The target, a phospholipase A2 from Strongyloididae (possibly one domain of the protein): MSKVWTFLFFLLFFKNNVYSKPQLDGQVWQCGDNFINRYLALKGALLSCTKNQSLKINNCCQIHDNCYDEKTLSKYECDTSLDKCFGDAISIEIGLKKFTCKVLISTFQIFVEMFGNRAYNKTI

The starting binder, a 114-residue nanobody, numbered sequentially along its chain: QVQLVESGGGLVQAEGSLRLSCLVSGDISNVISAGWYRQAPGKQREFVARIDPEGPTHYADSVRGRFTISKDNSKKTLYLQMGSLQPEDTAVYYCRLRTDDTYWGQGTQVTVSS

In silico complex, binder last:
Amino acid sequence: MSKVWTFLFFLLFFKNNVYSKPQLDGQVWQCGDNFINRYLALKGALLSCTKNQSLKINNCCQIHDNCYDEKTLSKYECDTSLDKCFGDAISIEIGLKKFTCKVLISTFQIFVEMFGNRAYNKTI
Amino acid sequence: QVQLVESGGGLVQAEGSLRLSCLVSGDISNVISAGWYRQAPGKQREFVARIDPEGPTHYADSVRGRFTISKDNSKKTLYLQMGSLQPEDTAVYYCRLRTDDTYWGQGTQVTVSS
């Protein structure tokens, strides 16, 4: 595998994507710990949730990111607040979309449980 | 790109006041969070204050009631008004702006003498 081809691919990808972060309705998508995970989380939300549910979920993730960065609350308190925020967000719909969006949110909650200690303890 | 330049630090006596400024160059339309952190010698950088795009403010317990964060979008400037300063507030103060990425300024020294 050529290092030149890998370098050229990175330059093209980086140049074309410098201002092109995952977005929903003009808002930066914040659920996920890196570009790929944010992209996959957004695609999951678009498949499983309404746009309005997804916007509220994104706000929940912003609040949670601040909670982790600021460390004025414990990780447990941050994560408990996220769970409540997600519950409120999915409940703006009833029927099938409430159920499918809840499934997505459950995967986000599992991800936070498995990987959140590292993220919370990261030095700023 | 976004660049941050802090100013307004200096030496002040206890119970004194200072106002820090953070001039932002670049596009601020995608700002998710703007705030101040500080780092005392030998300690980790710690949260001081945050202002959200719609106006709500948040403070660390150690500064609540003494410090006020504000912004002026027309001047692209973030402010920290620091009152009732104590020697324990001595630190380098950093402006932080968050978009898709996180941006930090170079820091400004605040020294509070007893």

The site combined a helical surface bearing the target's Gln62, Asp65, Asn66, Asp69 and Glu70 with loop residues including Lys21, Val28, Gln30 and Thr72. The nanobody met it with its three complementarity-determining regions (CDRs) and part of its framework. All structures were computer models, and effects on binding were predicted by evaluating those models rather than measured. Each variant was compared with the template, the best design up to that point.

## Variant 1: Position 33

Replacing serine 33 with asparagine in CDR1 was predicted to impair binding severely. The serine had only grazed the target's Asn66, and the variant could not be placed reliably on the target. A larger side chain may not have fitted, although so light a contact hardly explained the loss.

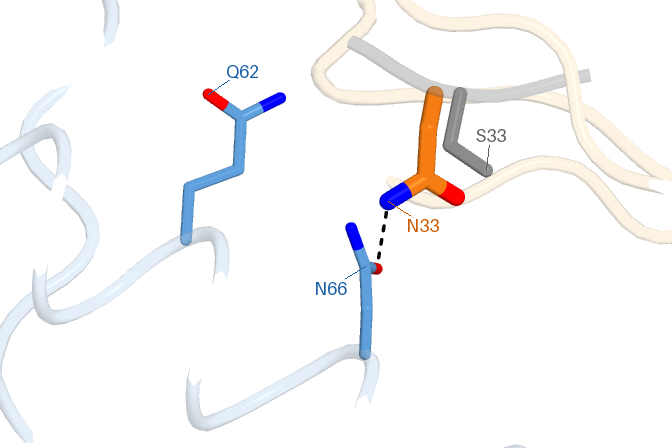
Serine 33 to asparagine near the target's Gln62 and Asn66, with the old side chain gray, the new one orange and target residues blue. These views use one predicted model apiece and draw its polar contacts as dashes; the text follows the consensus of the predictions, so the two can differ.

## Variant 2: Position 56

Changing proline 56 to threonine in CDR2 was predicted to impair binding. The proline had no persistent contact with the target, yet the variant lacked a dependable pose. Proline restricts the backbone, so it may have helped by holding the loop in shape.

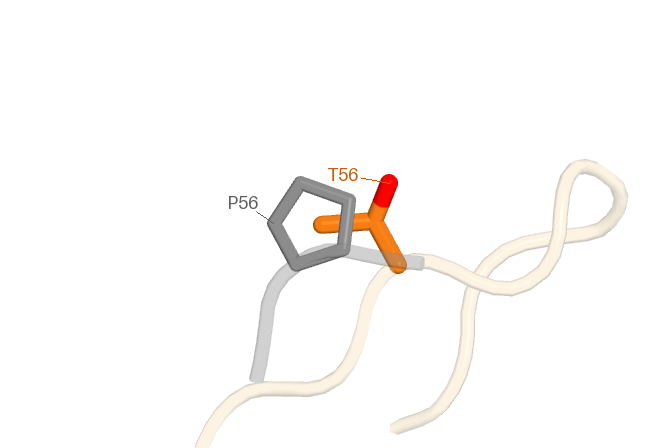
Proline 56 to threonine, with no target residue close enough to be drawn.

## Variant 3: Position 98

The replacement of arginine 98 with lysine in CDR3 was predicted to improve binding. The arginine had hydrogen-bonded to the target's Gln30 and lain against Asp65, forming a salt bridge with it. Lysine gave up the hydrogen bond but paired with both Asp65 and Asp69, suggesting that its compact charged tip suited these neighboring carboxylates. This variant became the template.

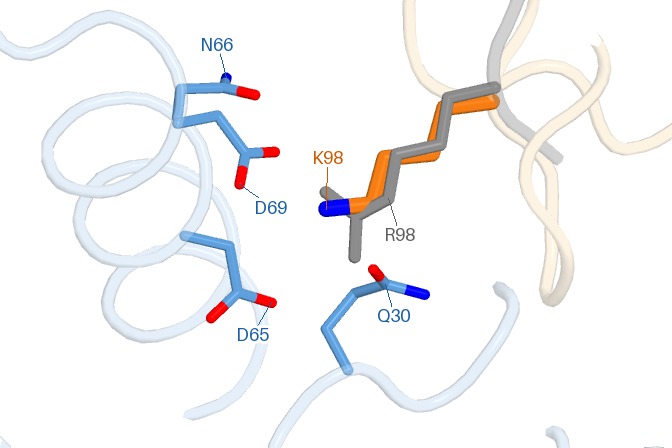
Arginine 98 to lysine, with the target's Gln30, Asp65, Asn66 and Asp69.

## Variant 4: Position 50

A severe impairment of binding was predicted for arginine 50 to histidine in CDR2. The arginine had packed against the target's Asn66 and Glu70 and formed a salt bridge with the latter. Histidine, shorter and mostly uncharged at neutral pH, probably could not reproduce that pairing, and no credible pose emerged.

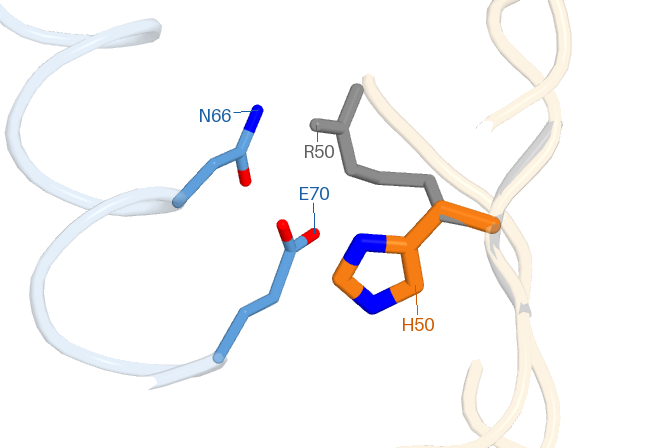
Arginine 50 to histidine, overlaid on the template's pose beside the target's Asn66 and Glu70.

## Variant 5: Position 29

Serine 29 to aspartate in CDR1 left predicted binding essentially unchanged. The serine had made no steady contact, and the aspartate merely brushed the target's Lys21, without forming a salt bridge. Elsewhere, the backbone of the binder's Ile32 lost its hydrogen bond to the target's Gln62.

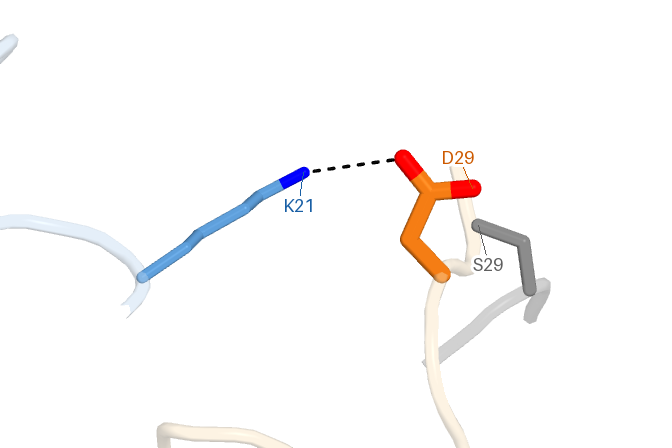
Serine 29 to aspartate near the target's Lys21, with the old binder overlaid on the new pose.

## Variant 6: Position 32

Exchanging isoleucine 32 for histidine in CDR1 made little difference to predicted binding. Isoleucine had packed against the target's Val28, Gln30 and Gln62, with a backbone hydrogen bond to Gln62. Histidine still rested on Gln62 and hydrogen-bonded to Gln30, while the binder's Lys98 lost its salt bridge to Asp65. The new polar contact may have offset the losses, but the template was retained.

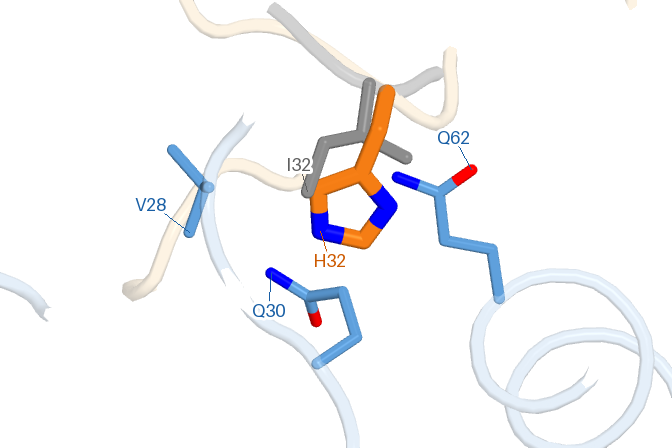
Isoleucine 32 to histidine, with the target's Val28, Gln30 and Gln62.

## Variant 7: Position 99

Threonine 99 to methionine in CDR3 was predicted neither to improve nor to impair binding appreciably. Threonine had skimmed the target's Val28 and Gln30, and methionine touched Lys21 and Gln30 just as lightly. The longer side chain apparently found no surface to settle against.

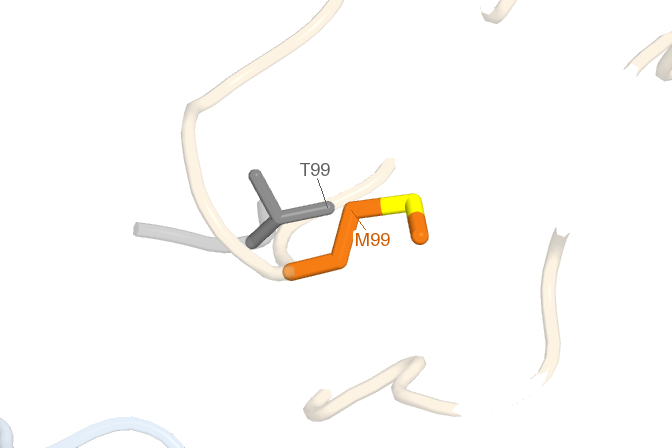
Threonine 99 to methionine, with no target residue within drawing range.

## Variant 8: Position 50

Changing arginine 50 to glutamine was predicted to impair binding greatly. The arginine's contacts with the target's Asn66 and Glu70 gave way to a model with no reliable pose. Glutamine can donate hydrogen bonds but is shorter and neutral, so polarity alone seemed insufficient opposite Glu70.

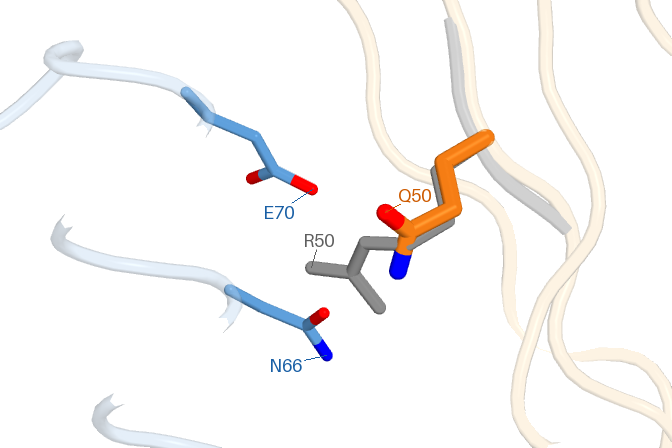
Arginine 50 to glutamine, overlaid on the template's pose beside the target's Asn66 and Glu70.

## Variant 9: Position 99

With threonine 99 changed to leucine, predicted binding stayed about the same. Of the threonine's faint contacts with the target's Val28 and Gln30, leucine kept only the first. The binder's Asn30 also stopped packing on Val28, and its Lys98 lost the salt bridge to Asp69. As with methionine, added hydrophobic bulk brought no evident benefit.

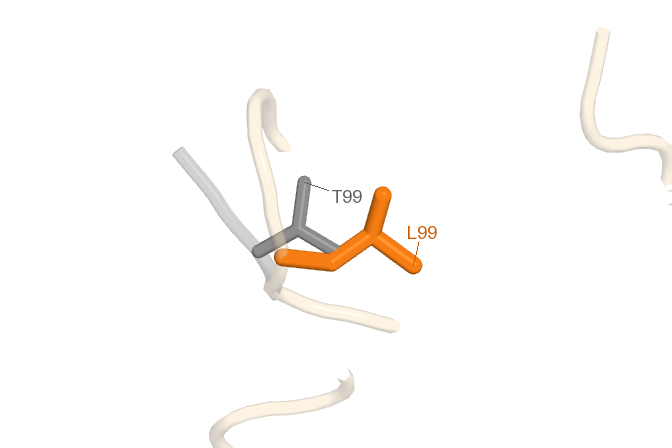
Threonine 99 to leucine, with no target residue near enough to appear.

## Variant 10: Position 100

Replacing aspartate 100 with tyrosine in CDR3 was predicted to improve binding. The aspartate had lain against the target's Lys21 and formed a salt bridge with it. Tyrosine packed on Lys21, Pro22 and Val28 and hydrogen-bonded to Gln23 and the backbone of Pro22, while its own backbone bonded to Arg38.

The ring's broad contact with this loop plausibly outweighed both the lost charge pair and the loss of packing between the binder's Ile32 and the target's Gln62. The variant became the template, carrying Lys98 and Tyr100.

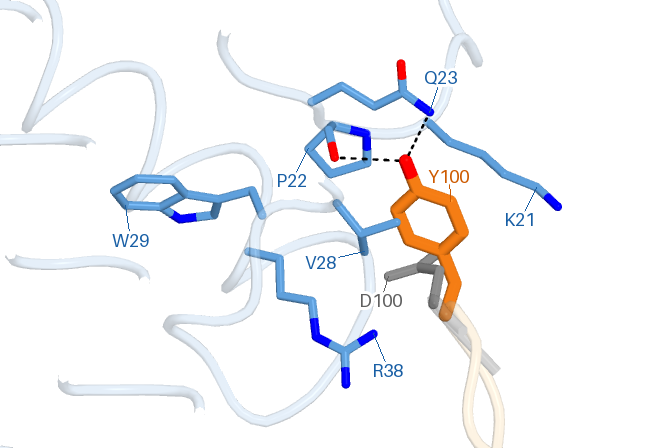
Aspartate 100 to tyrosine, with the target's Lys21, Pro22, Gln23, Val28, Trp29 and Arg38.

## Variant 11: Position 52

Aspartate 52 to methionine in CDR2 was predicted to impair binding sharply. The aspartate had made only glancing contact with the target's Gln62 and Asn66, and the variant yielded no trustworthy pose. Those contacts did not account for the effect, though a long nonpolar side chain may have crowded this polar spot or disturbed the loop.

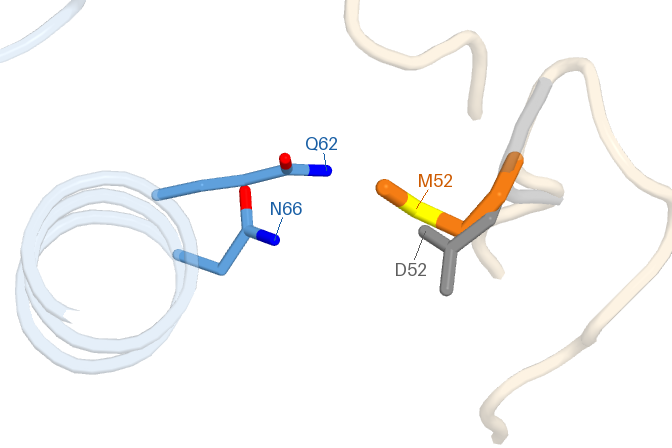
Aspartate 52 to methionine, overlaid on the template's pose near the target's Gln62 and Asn66.

## Variant 12: Position 100

Impaired binding was predicted when tyrosine 100 was changed to threonine. Threonine retained the packing on the target's Lys21 but none of the tyrosine's contacts with Pro22, Gln23, Val28 or Arg38. A hydroxyl on so short a side chain apparently could not stand in for the ring's reach and surface.

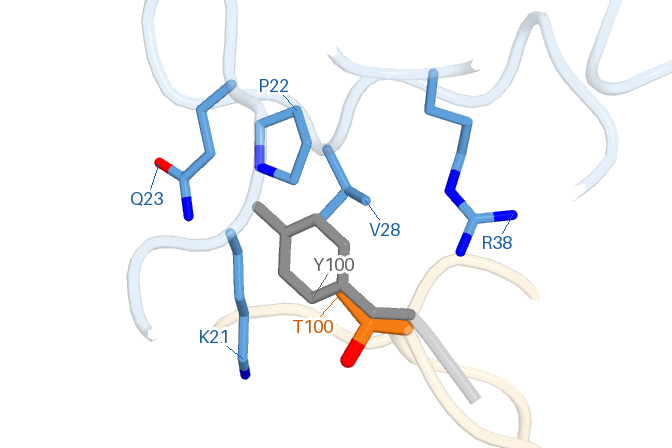
Tyrosine 100 to threonine, with the target's Lys21, Pro22, Gln23, Val28 and Arg38.

## Variant 13: Position 32

Shortening isoleucine 32 to valine was predicted to improve binding. Both residues packed on the target's Val28 and Gln30, so the contacts did not explain the gain. Valine keeps the branched, nonpolar shape with one carbon fewer and may have fitted more easily. It joined Lys98 and Tyr100 in the new template.

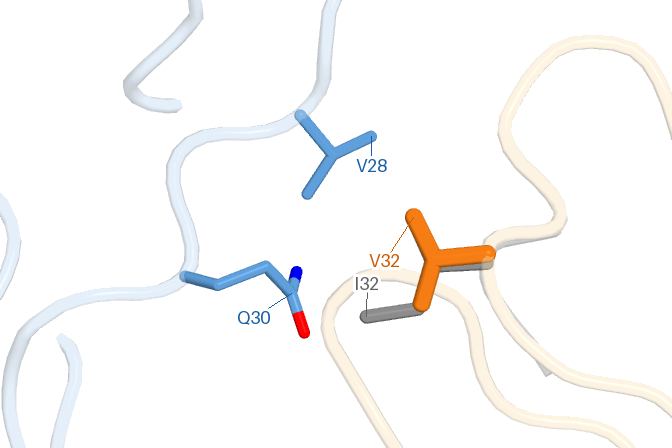
Isoleucine 32 to valine, with the target's Val28 and Gln30.

## Variant 14: Position 100

The change from tyrosine 100 to leucine was predicted to impair binding. In this template, tyrosine packed on the target's Lys21, Pro22 and Val28 and hydrogen-bonded to the Pro22 backbone. Leucine instead lay against Lys21, Phe35 and Arg38.

The binder's Asn30 gained packing on Lys21, but its Lys98 lost the salt bridge to Asp65 and came close to the like-charged Arg38. Hydrophobicity alone thus seemed unable to preserve the arrangement of CDR3.

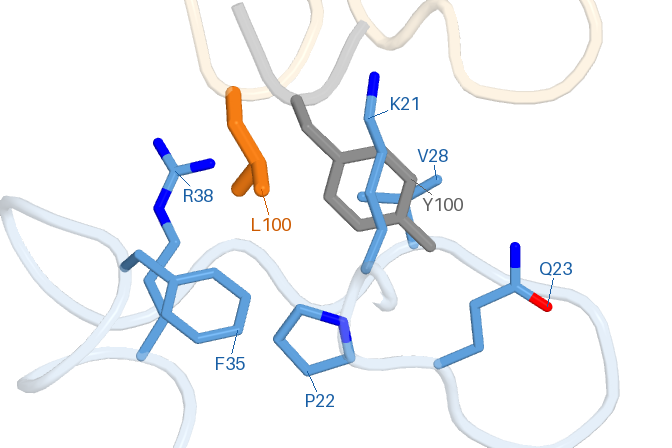
Tyrosine 100 to leucine, with the target's Lys21, Pro22, Gln23, Val28, Phe35 and Arg38.

## Variant 15: Position 100

Tyrosine 100 to phenylalanine left predicted binding much as it was. The hydrogen bond to the backbone of the target's Pro22 disappeared, but the ring still packed on Lys21, Pro22 and Val28. It also rested on Gln23, and the residue's backbone bonded to Arg38. Together with threonine and leucine, this suggested that the aromatic ring mattered more than the hydroxyl. The template kept tyrosine.

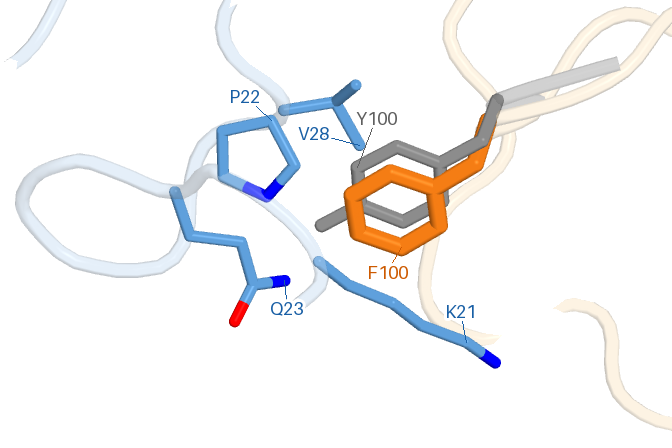
Tyrosine 100 to phenylalanine, with the target's Lys21, Pro22, Gln23 and Val28.

## Variant 16: Position 98

Replacing lysine 98 with leucine was predicted to impair binding drastically. Lysine had formed a salt bridge with the target's Asp65, whereas the leucine variant had no convincing pose. Since both arginine and lysine had supported an interface, this acidic patch appeared to need a positive partner.

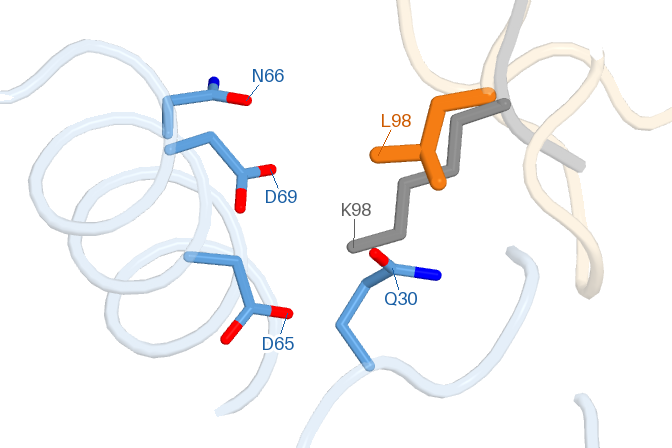
Lysine 98 to leucine, overlaid on the template's pose with the target's Gln30, Asp65, Asn66 and Asp69.

## Variant 17: Position 50

Arginine 50 to glutamine, now made in the template carrying Val32 and Tyr100, was again predicted to impair binding severely. The arginine had still packed on the target's Asn66 and paired with Glu70, and without it no dependable pose was found. The gains elsewhere apparently could not compensate for that salt bridge.

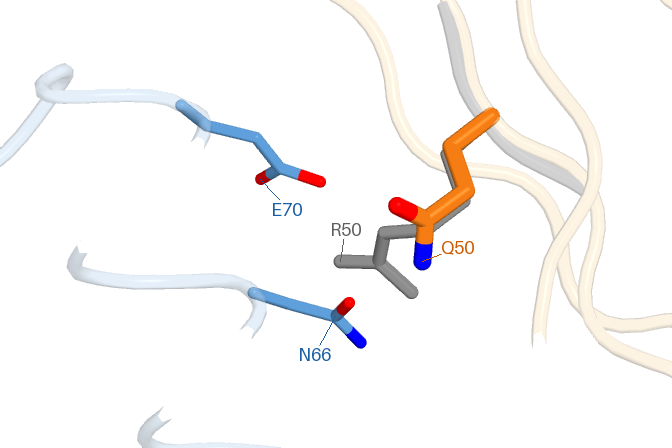
Arginine 50 to glutamine, overlaid on the later template's pose beside the target's Asn66 and Glu70.

## The resulting design and its site

The best design overall combined arginine 98 to lysine, aspartate 100 to tyrosine and isoleucine 32 to valine. It was predicted to bind far better than the starting nanobody, with moderate confidence in the modelled interface.

Its sequence: QVQLVESGGGLVQAEGSLRLSCLVSGDISNVVSAGWYRQAPGKQREFVARIDPEGPTHYADSVRGRFTISKDNSKKTLYLQMGSLQPEDTAVYYCRLKTYDTYWGQGTQVTVSS

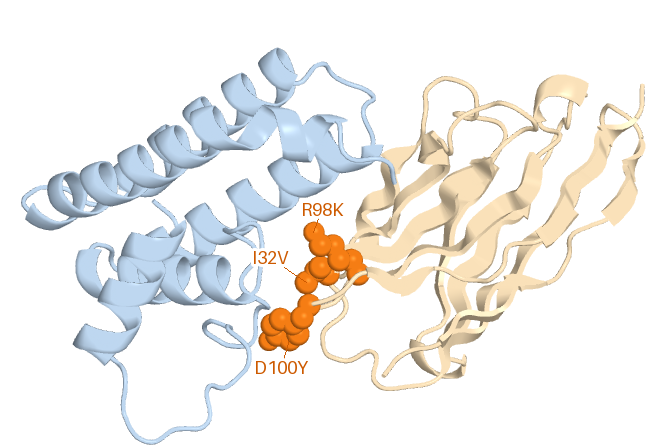
The final complex, with the target pale blue, the binder pale orange and the side chains that differ from the start as orange spheres.

The predictions favored positive charges facing the target's acidic helical surface: the binder's Arg50 opposite Glu70, Arg96 opposite Asp69 and Lys98 opposite Asp65. Against the adjacent loop, they favored an aromatic ring at binder position 100, covering Lys21, Pro22 and Val28, and a small branched side chain at 32, resting on Val28 and Gln30. The binder's Asn30 added packing on Val28, and its framework contributed Phe47 against Glu70 and Tyr37 and Trp104 against Ile124. These four residues, like Arg96, were never varied.

Binder positions 29 and 99 tolerated the replacements tried but gained nothing. The predictions argued against removing the charge at 50 or 98 and against nonaromatic residues at 100. They also favored leaving Ser33, Asp52 and Pro56 in place, although these had little or no direct contact with the target.